Designing a minibinder against a CBS domain-containing protein from a Saprospirales bacterium

Target sequence, possibly one domain of the protein: MYNCASDPVSKIMTSDVICVSPNQTMEEVERVFNENAINHLPVVNENREILGMVSKSDVYKVSYGLSVFHNRYKKVYNQSLFRSLLVSDVMTENVASLSKDKSIGVAIGIFKENLFRALPIVEDKVVVGIVTPIDIISKCVAP

Starting binder, 66 residues: NRERDRREYLRALAEFLAAQDRFLEAEDRAEETGDDDDDEGYRLIEQVVKAHLALFRAQMKFERSQ

Folding the sequences together gives this model.
């Protein structure tokens, strides 16, 4: 709102985006989240075109039922489940995306009308970045 | 086929809960008798994992259906 809304989203997006494929395992996704300070991964095909999103909360959601197992088997169960689930089994499909030339104001409108926590930024369906509400707050309202 | 997907989801849920019950019952028996069979425990865990995978896939299919 301090005159940032007319700027293109490409000015504030994270352009060094880690992506995953639908054929990767949730064990690999968990590792990516553990090794990086990120909360969202675009899911892409071999041409890097957007297919969906997987989040850190999706990993927790997979783990939710583990408290019903005896501690002796808990680790084996977790490993077996995470090695067997594919990204395609868990990912959110039909995610909104935004062209890199569209304004931050359009991105704000999308966040206000949806429960999305992250918005993949594309050029001809190819993922070139990611924007979060935190990016807008920190880069548009920043000191 | 949202209604068919819903029925398949509910069936997968019931099968998952049944697999969990079989595992927990086997653990209770092993604790009571002291006859701890690790091969049986791992076999039952594999069954729970398979049922859980089927549940996740059925749930996603239902959530994605029109």
């Amino acid at each position: 709102m301090y005159n940032c809304a007319s700027d293109p989203v490409s000015k504030i997006m994270t352009s060094d985006v880690i992506c995953v494929s639908p054929n990767q395992t949730m064990e690999e996704v968990e590792r990516v989240f553990n090794e990086n300070a990120i909360n969202h991964l675009p899911v892409v095909n071999e041409n890097r075109e957007i297919l969906g999103m997987v989040s850190k909360s999706d990993v927790y959601k997979v783990s939710y039922g583990l408290s019903v197992f005896h501690n002796r088997y808990k680790k084996v169960y977790n490993q077996s489940l995470f090695r067997s689930l594919l990204v395609s089994d868990v990912m959110t499909e039909n995610v909104a995306s935004l062209s890199k030339d569209k304004s931050i104001g359009v991105a704000i409108g999308i966040f206000k009308e949806n429960l999305f926590r992250a918005l993949p930024i594309v050029e001809d369906k190819v993922v070139v970045g990611i924007v979060t509400p935190i990016d807008i707050i920190s880069k548009c309202v920043a000191p | 086929n949202r209604e068919r997907d819903r029925r398949e989801y509910l069936r997968a849920l019931a099968e998952f809960l049944a697999a969990q019950d079989r595992f927990l019952e086997a653990e209770d028996r092993a604790e009571e008798t002291g006859d701890d069979d690790d091969d049986e425990g791992y076999r039952l865990i594999e069954q729970v994992v398979k049922a859980h995978l089927a549940l996740f896939r059925a749930q996603m299919k239902f959530e994605r259906s029109q």

The site on the target ran from an aromatic patch (F69, Y73, Y77) beside R72, across an aliphatic patch (V62, L81, L85), to an acidic edge (D89, E93). The binder laid its second helix along this surface, with further contacts from its first helix and the connecting loop. All structures and binding effects were computed, not measured. Each variant was made from the running best, initially the starting design, and compared with it. All mutations were in the binder.

The first variant combined D38Q and I45G in the second helix, where D38 formed a salt bridge with target R72 and I45 lay against target F69, Y73 and Y77. The modelled interaction got weaker, and no reliable pose emerged. Glycine removes hydrophobic bulk and tends to loosen helices, though the lost charge may also have mattered.

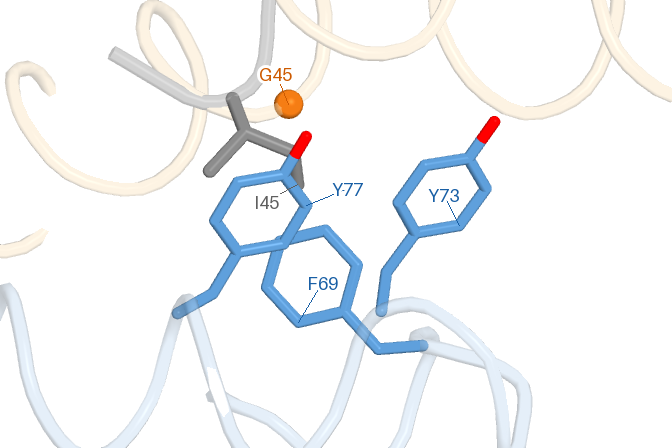
I45G beside target F69, Y73 and Y77, with the old side chain gray, the new residue orange and the target's residues blue. Dashes in these pictures mark polar contacts in a single prediction; the text goes by what most predictions agree on, which may be fewer bonds.

Next came Q20V and H52L. Q20, in the first helix, grazed target V68 and F69, while H52, in the second, hydrogen-bonded to target Y77 and rested on L81. The predicted effect was negative. The binder's placement was uncertain, but leucine cannot make that hydrogen bond, a plausible cost.

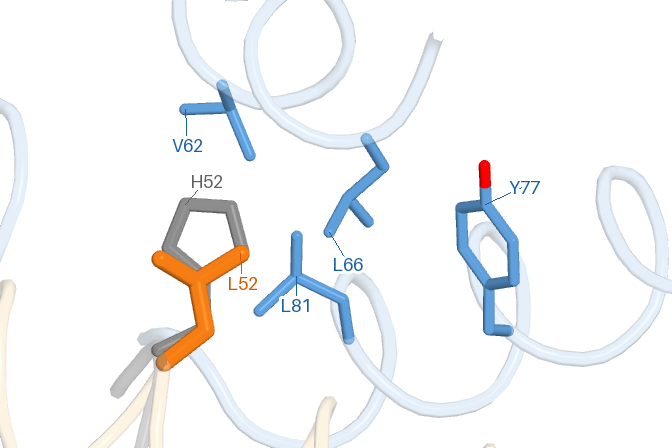
H52L among target V62, L66, Y77 and L81.

Q20R, L24E and A26E added charges to the first helix. Q20 and L24 only brushed the target around V68, and A26 had no lasting contact. The modelled interaction was essentially unchanged, so the starting design was kept. None of the new side chains engaged the target steadily, which probably explains the tolerance.

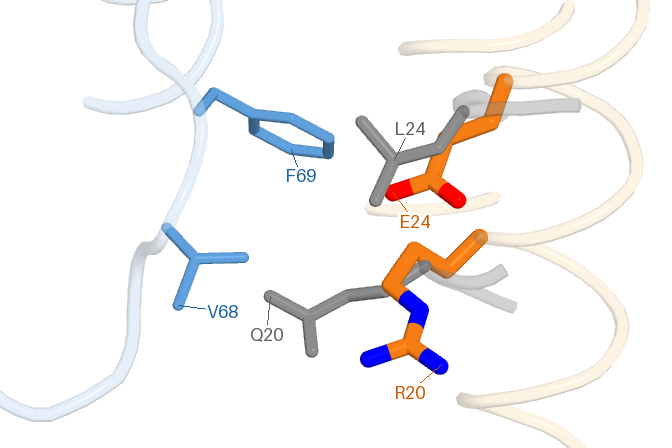
Q20R and L24E near target V68 and F69.

D36H, M60L and R64S altered both ends of the interface. Loop residue D36 paired with target R72, M60 skimmed target D89 and V90, and R64 bridged to target E93 while hydrogen-bonding to the backbone of S88 and M91. This weakened the modelled interaction and left the pose unresolved. Losing polar anchors at both ends was a likely cause.

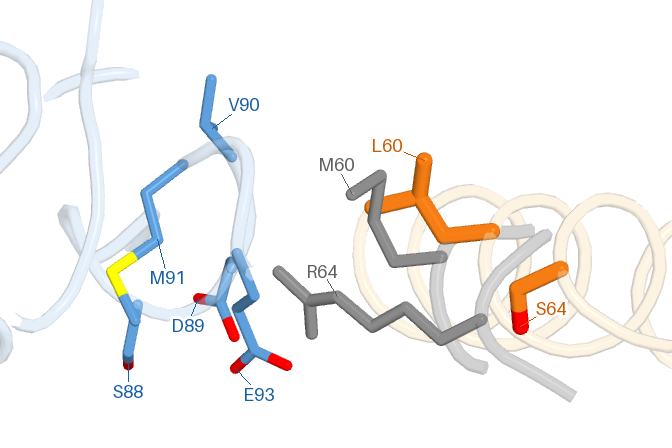
R64S and M60L by target S88, D89, V90, M91 and E93.

Q20R was then paired with E27L. Both old residues made glancing contacts, Q20 with target V68 and F69, and E27 with target H70, R72 and Y73. The predicted effect was positive, and this became the running best. R20 settled against target F69 and L27 against Y73, although binder D38 and R64 lost their salt bridges. Leucine plausibly suited the aromatic surface better than glutamate, but neither mutation was tested alone.

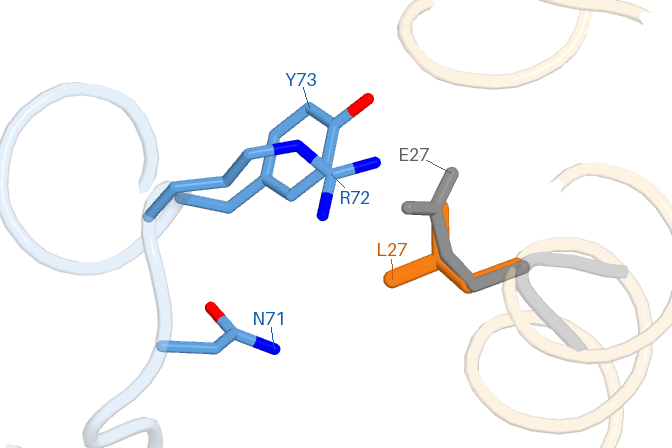
E27L near target N71, R72 and Y73, with the old binder laid onto the new pose.

E31Q and D38F removed two acids: E31, now in a salt bridge with target R72, and D38, at the fringe of target Y73. The modelled interaction weakened, with no dependable structure to inspect. Less negative charge near the target's arginine may have been responsible.

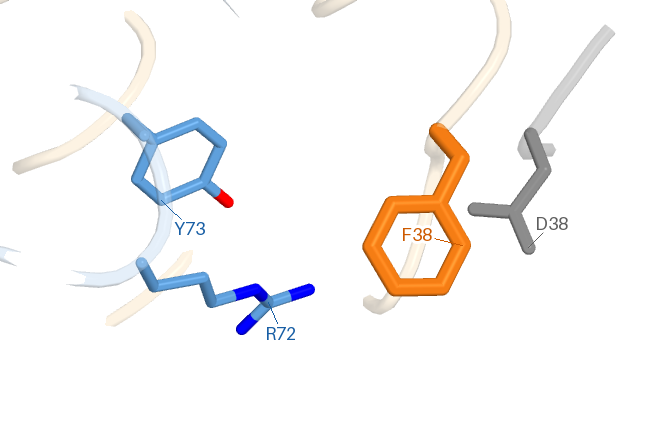
D38F next to target R72 and Y73.

F16Y, F56N and R64T came together. F16 leaned on target V68, F56 covered target L85 and D89, and R64 just reached target M91. The predicted effect was strongly negative, and the binder could not be placed with confidence. A polar asparagine facing the target's leucine was one suspect among the three changes.

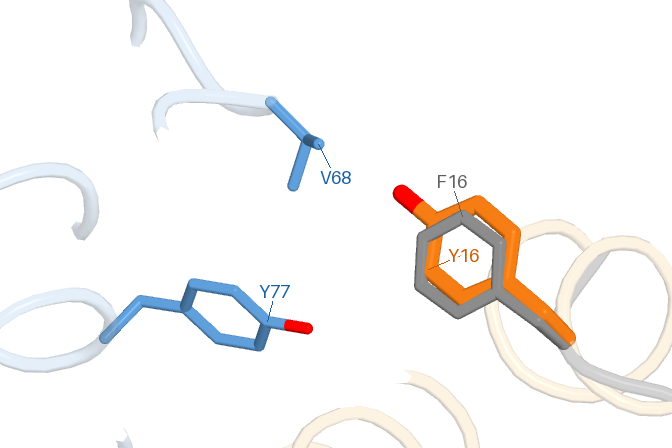
F16Y near target V68 and Y77, with the variant laid onto the earlier design's pose.

F23V and H52V replaced two rings. F23 sat against target F69 and Y73, and H52 against target L66, V68, L81 and its hydrogen-bond partner Y77. The result was a weaker modelled interaction and an uncertain pose. Valine was probably too short to fill either space, and its side chain cannot hydrogen-bond.

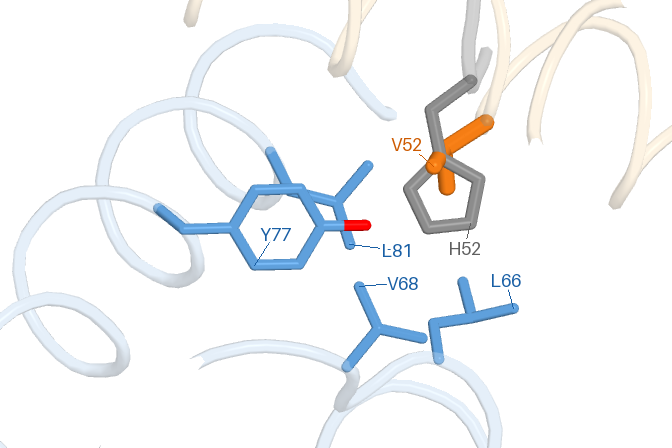
H52V amid target L66, V68, Y77 and L81.

Another variant carried L27F, F56N and R57Y. L27 touched target Y73, F56 touched target L85 and D89, and R57 formed a salt bridge with that same aspartate. The modelled interaction got much weaker. No trustworthy pose was available, but giving up a hydrophobic contact and the neighbouring charge pair could account for it.

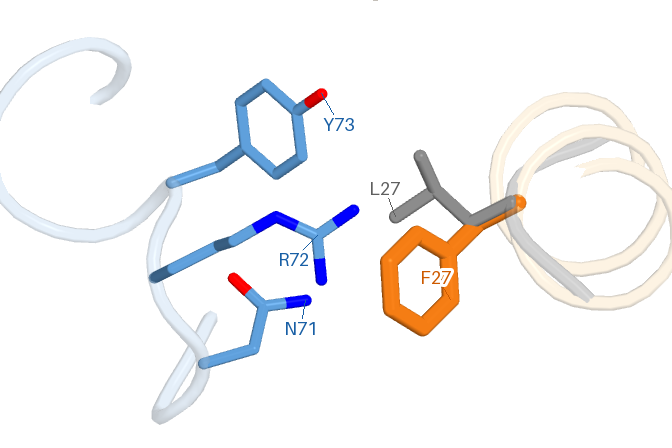
L27F by target N71, R72 and Y73, with the variant laid onto the earlier design's pose.

R20E reversed a charge lying against target F69, while L53F enlarged a residue nestled among target L81, S84 and L85. The predicted effect was large and negative, with no settled binding mode. The ring may have crowded the target's helix, although the charge reversal could have contributed.

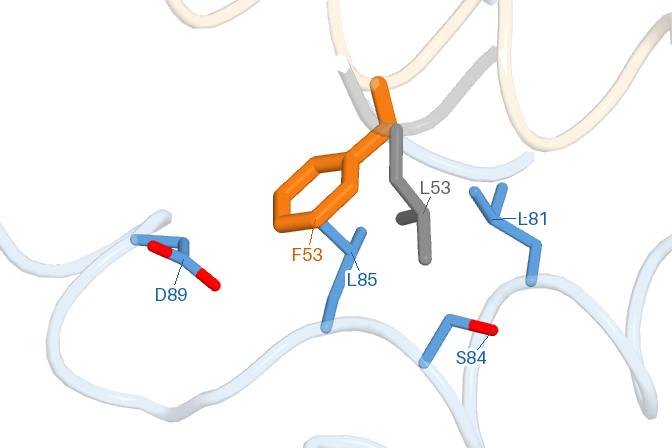
L53F facing target L81, S84, L85 and D89.

F23W and L53Y added bulk where F23 met target F69 and Y73 and where L53 met target L81, S84 and L85. A far weaker modelled interaction followed, again without a clear pose. Both variants with a ring at binder position 53 had now fared badly, suggesting limited room there, though each carried a second mutation.

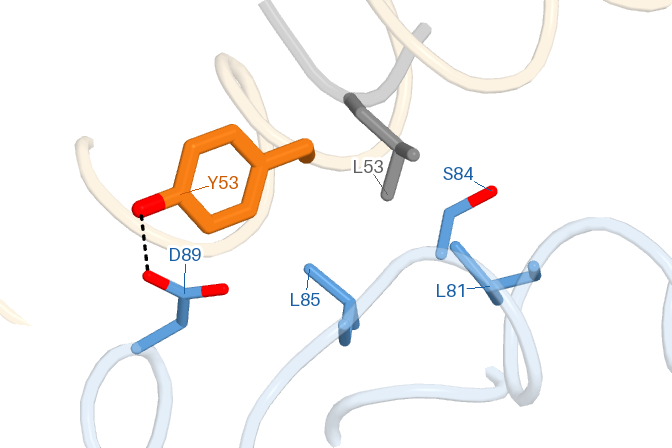
L53Y facing target L81, S84, L85 and D89.

E31R, H52Q and F62Y were tried next. E31 paired with target R72, H52 hydrogen-bonded to target Y77 amid hydrophobic neighbours, and binder F62 had no regular partner. The predicted effect was negative and the geometry unclear. R31 might have repelled the target's arginine, and glutamine might have been a poor substitute for the histidine ring.

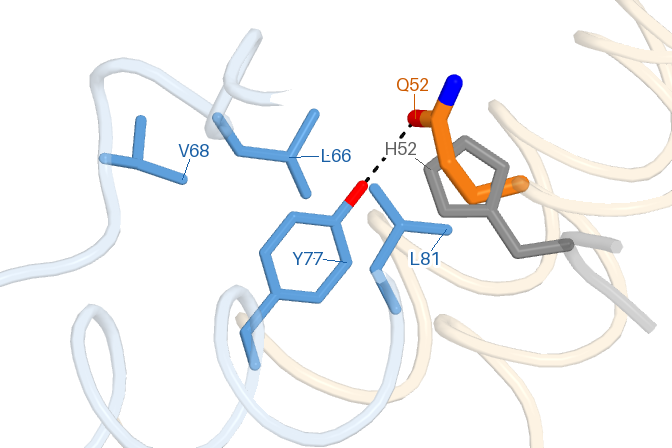
H52Q with target L66, V68, Y77 and L81.

L24E, G41I and L53V spanned both helices. L24 rested on target F69, G41 made no persistent contact, and L53 lay against target L81, S84 and L85. The modelled interaction got much stronger, and all three were carried forward. I41 reached target Y73, V53 kept target S84 and L85, and E24 only grazed target F69. Binder R64 also regained its salt bridge with target E93. Filling the space beside the tyrosine, replacing a helical glycine and trimming position 53 could each have helped.

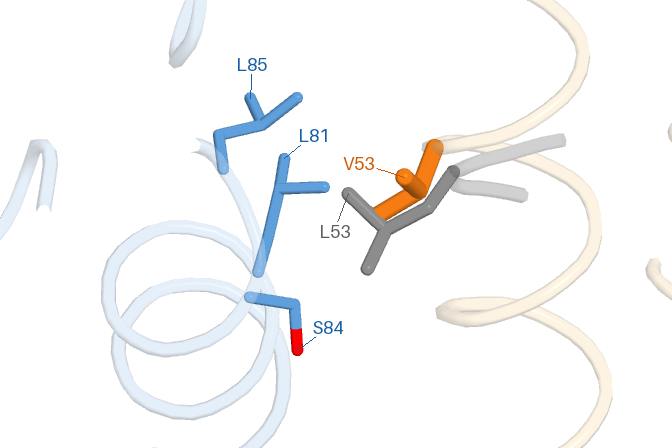
L53V against target L81, S84 and L85.

V48T and F56V followed, where V48 touched target Y77 and F56 spread over target V62, L85, D89 and V90. The predicted effect was positive, making this the running best. T48 stayed on target Y77, V56 kept only target L85, and R64 gained a hydrogen bond to the backbone of target S88. The reduced packing does not explain the gain, though a smaller residue perhaps let the helix sit more comfortably.

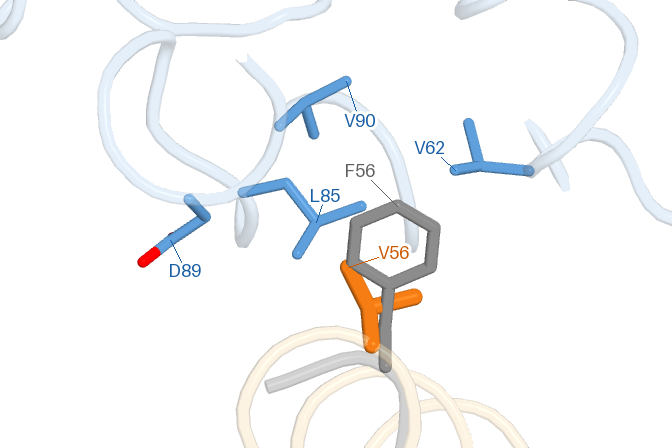
F56V near target V62, L85, D89 and V90.

D36E lengthened the loop acid that bonded to target R72 and Y73, and M60Q replaced a methionine resting on target V90. The modelled interaction held level, and neither was kept. E36 preserved both bonds and Q60 hydrogen-bonded to the backbone of target V90 and M91, while binder D38 lost its bond to target Y73. The new bonds may only have repaid the cost of taking polar groups out of water.

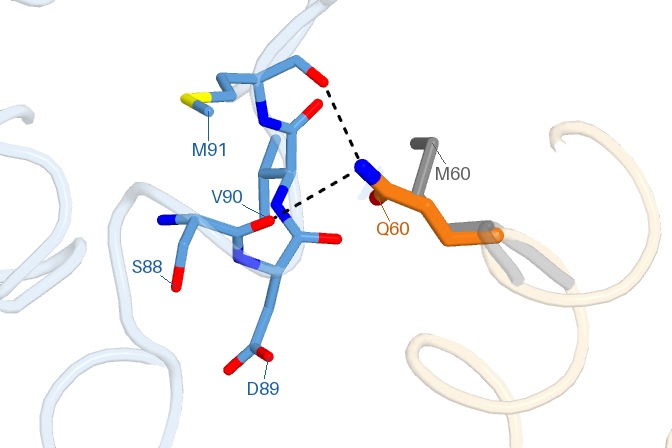
M60Q alongside target S88, D89, V90 and M91.

E24F and D38R changed one acid with no stable contact and another, D38, that bonded to target R72 and Y73. The predicted effect was neutral, leaving the running best in place. F24 lay against target L66 and F69, whereas R38 brought a like charge close to target R72. Added packing and repulsion may have cancelled.

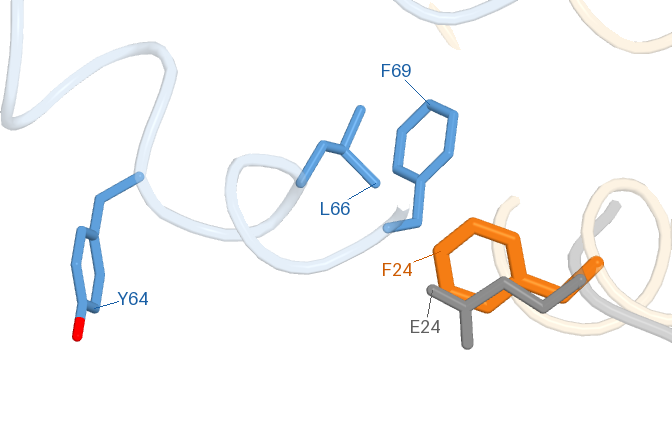
E24F beside target Y64, L66 and F69.

F23H, E24K and R64F were combined. F23 now touched target Y77, E24 had no steady partner, and R64 held target E93 and the backbone of S88 and M91. The modelled interaction became weaker. H23 met target F69, K24 stayed unengaged, and F64 touched only target T92. Losing the arginine's polar network was a likely cost, possibly alongside the more polar ring at position 23.

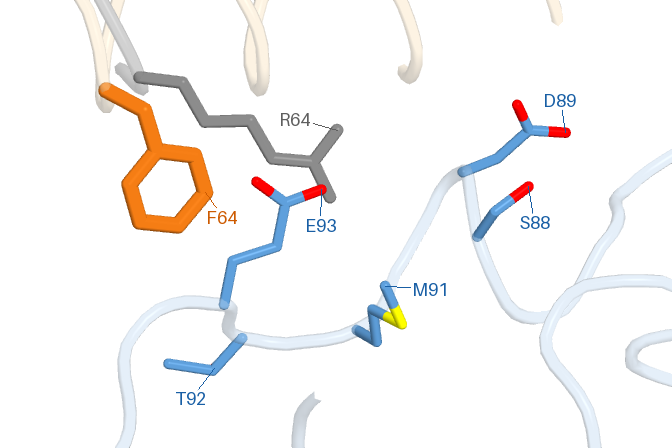
R64F by target S88, D89, M91, T92 and E93.

T48K, V49L and V56Y enlarged three residues of the second helix. T48 contacted target Y77, V49 target Y77, S80 and L81, and V56 target L85. The predicted effect was sharply negative. K48 and L49 kept the same partners, and Y56 added target V62, D89 and V90. The contacts alone do not explain the drop, but the central face may have been overfilled.

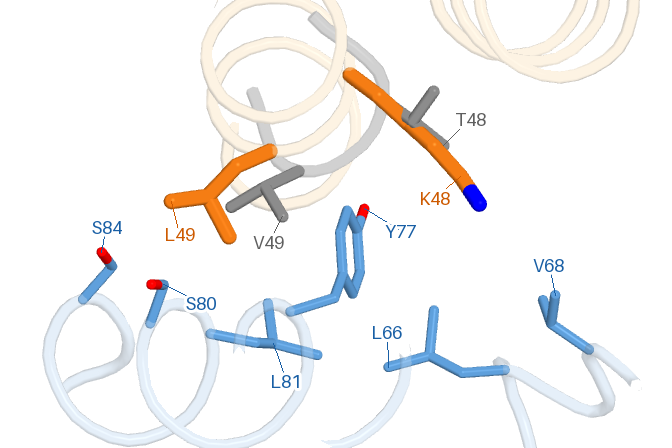
V49L and T48K among target L66, V68, Y77, S80, L81 and S84.

I41V shortened the residue on target Y73, and V56Y enlarged the one on target L85. The modelled interaction got weaker. V41 still touched target Y73, and Y56 covered target V62, L85, D89 and V90, as phenylalanine once had. This fitted a preference for a compact residue at position 56, although reduced packing at 41 could also have contributed.

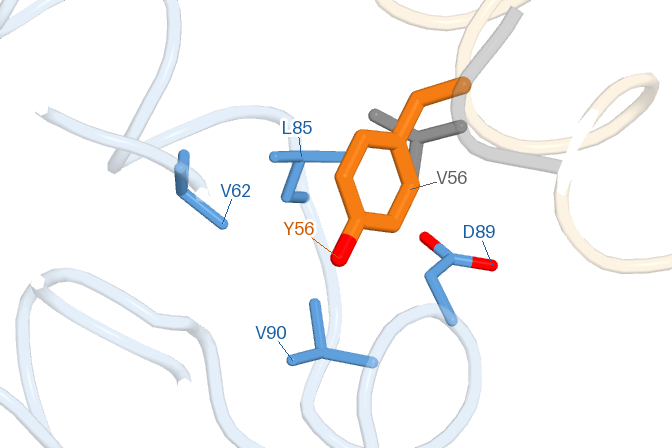
V56Y near target V62, L85, D89 and V90.

The best design overall carried Q20R, L24E, E27L, G41I, V48T, L53V and F56V. Its modelled interaction was much stronger than that of the start, and its interface was predicted with confidence.

Final binder: NRERDRREYLRALAEFLAARDRFEEALDRAEETGDDDDDEIYRLIEQTVKAHVALVRAQMKFERSQ

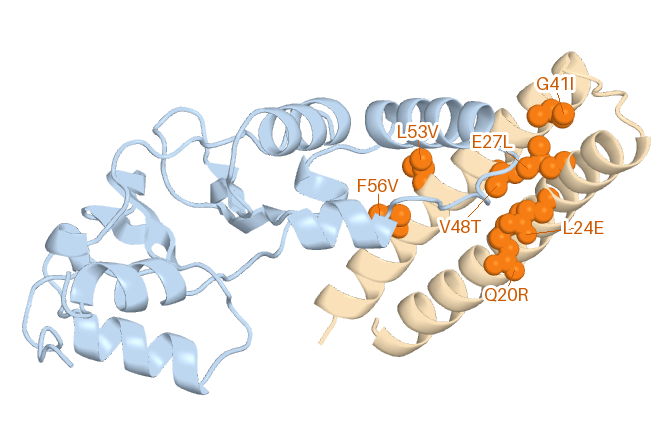
The whole final complex, with the target pale blue, the binder pale orange and the side chains that differ from the start as orange spheres.

Against this target, the predictions favored hydrophobic cover for its Y73 and Y77, supplied by binder F23, L27, I41, Y42 and I45, together with a histidine at 52 that hydrogen-bonded to target Y77. Along target Y77, L81 and L85 they favored compact side chains, with threonine at binder position 48 and valine at 49, 53 and 56. Complementary charges flanked this core: binder acids at 36 and 38 faced target R72, and arginines at 57 and 64 met target D89, E93 and the nearby backbone. Binder position 24 tolerated quite different residues.

Because mutations always came in groups, these preferences remain inferences. The predictions disfavored variants with an aromatic ring at binder position 53, asparagine or tyrosine at 56, glycine at 45, longer residues at both 48 and 49, or replacements for F23, E31, H52, R57 or R64. Touching more of the target did not reliably help, and at the aliphatic patch the predictions favored small hydrophobic side chains over large rings.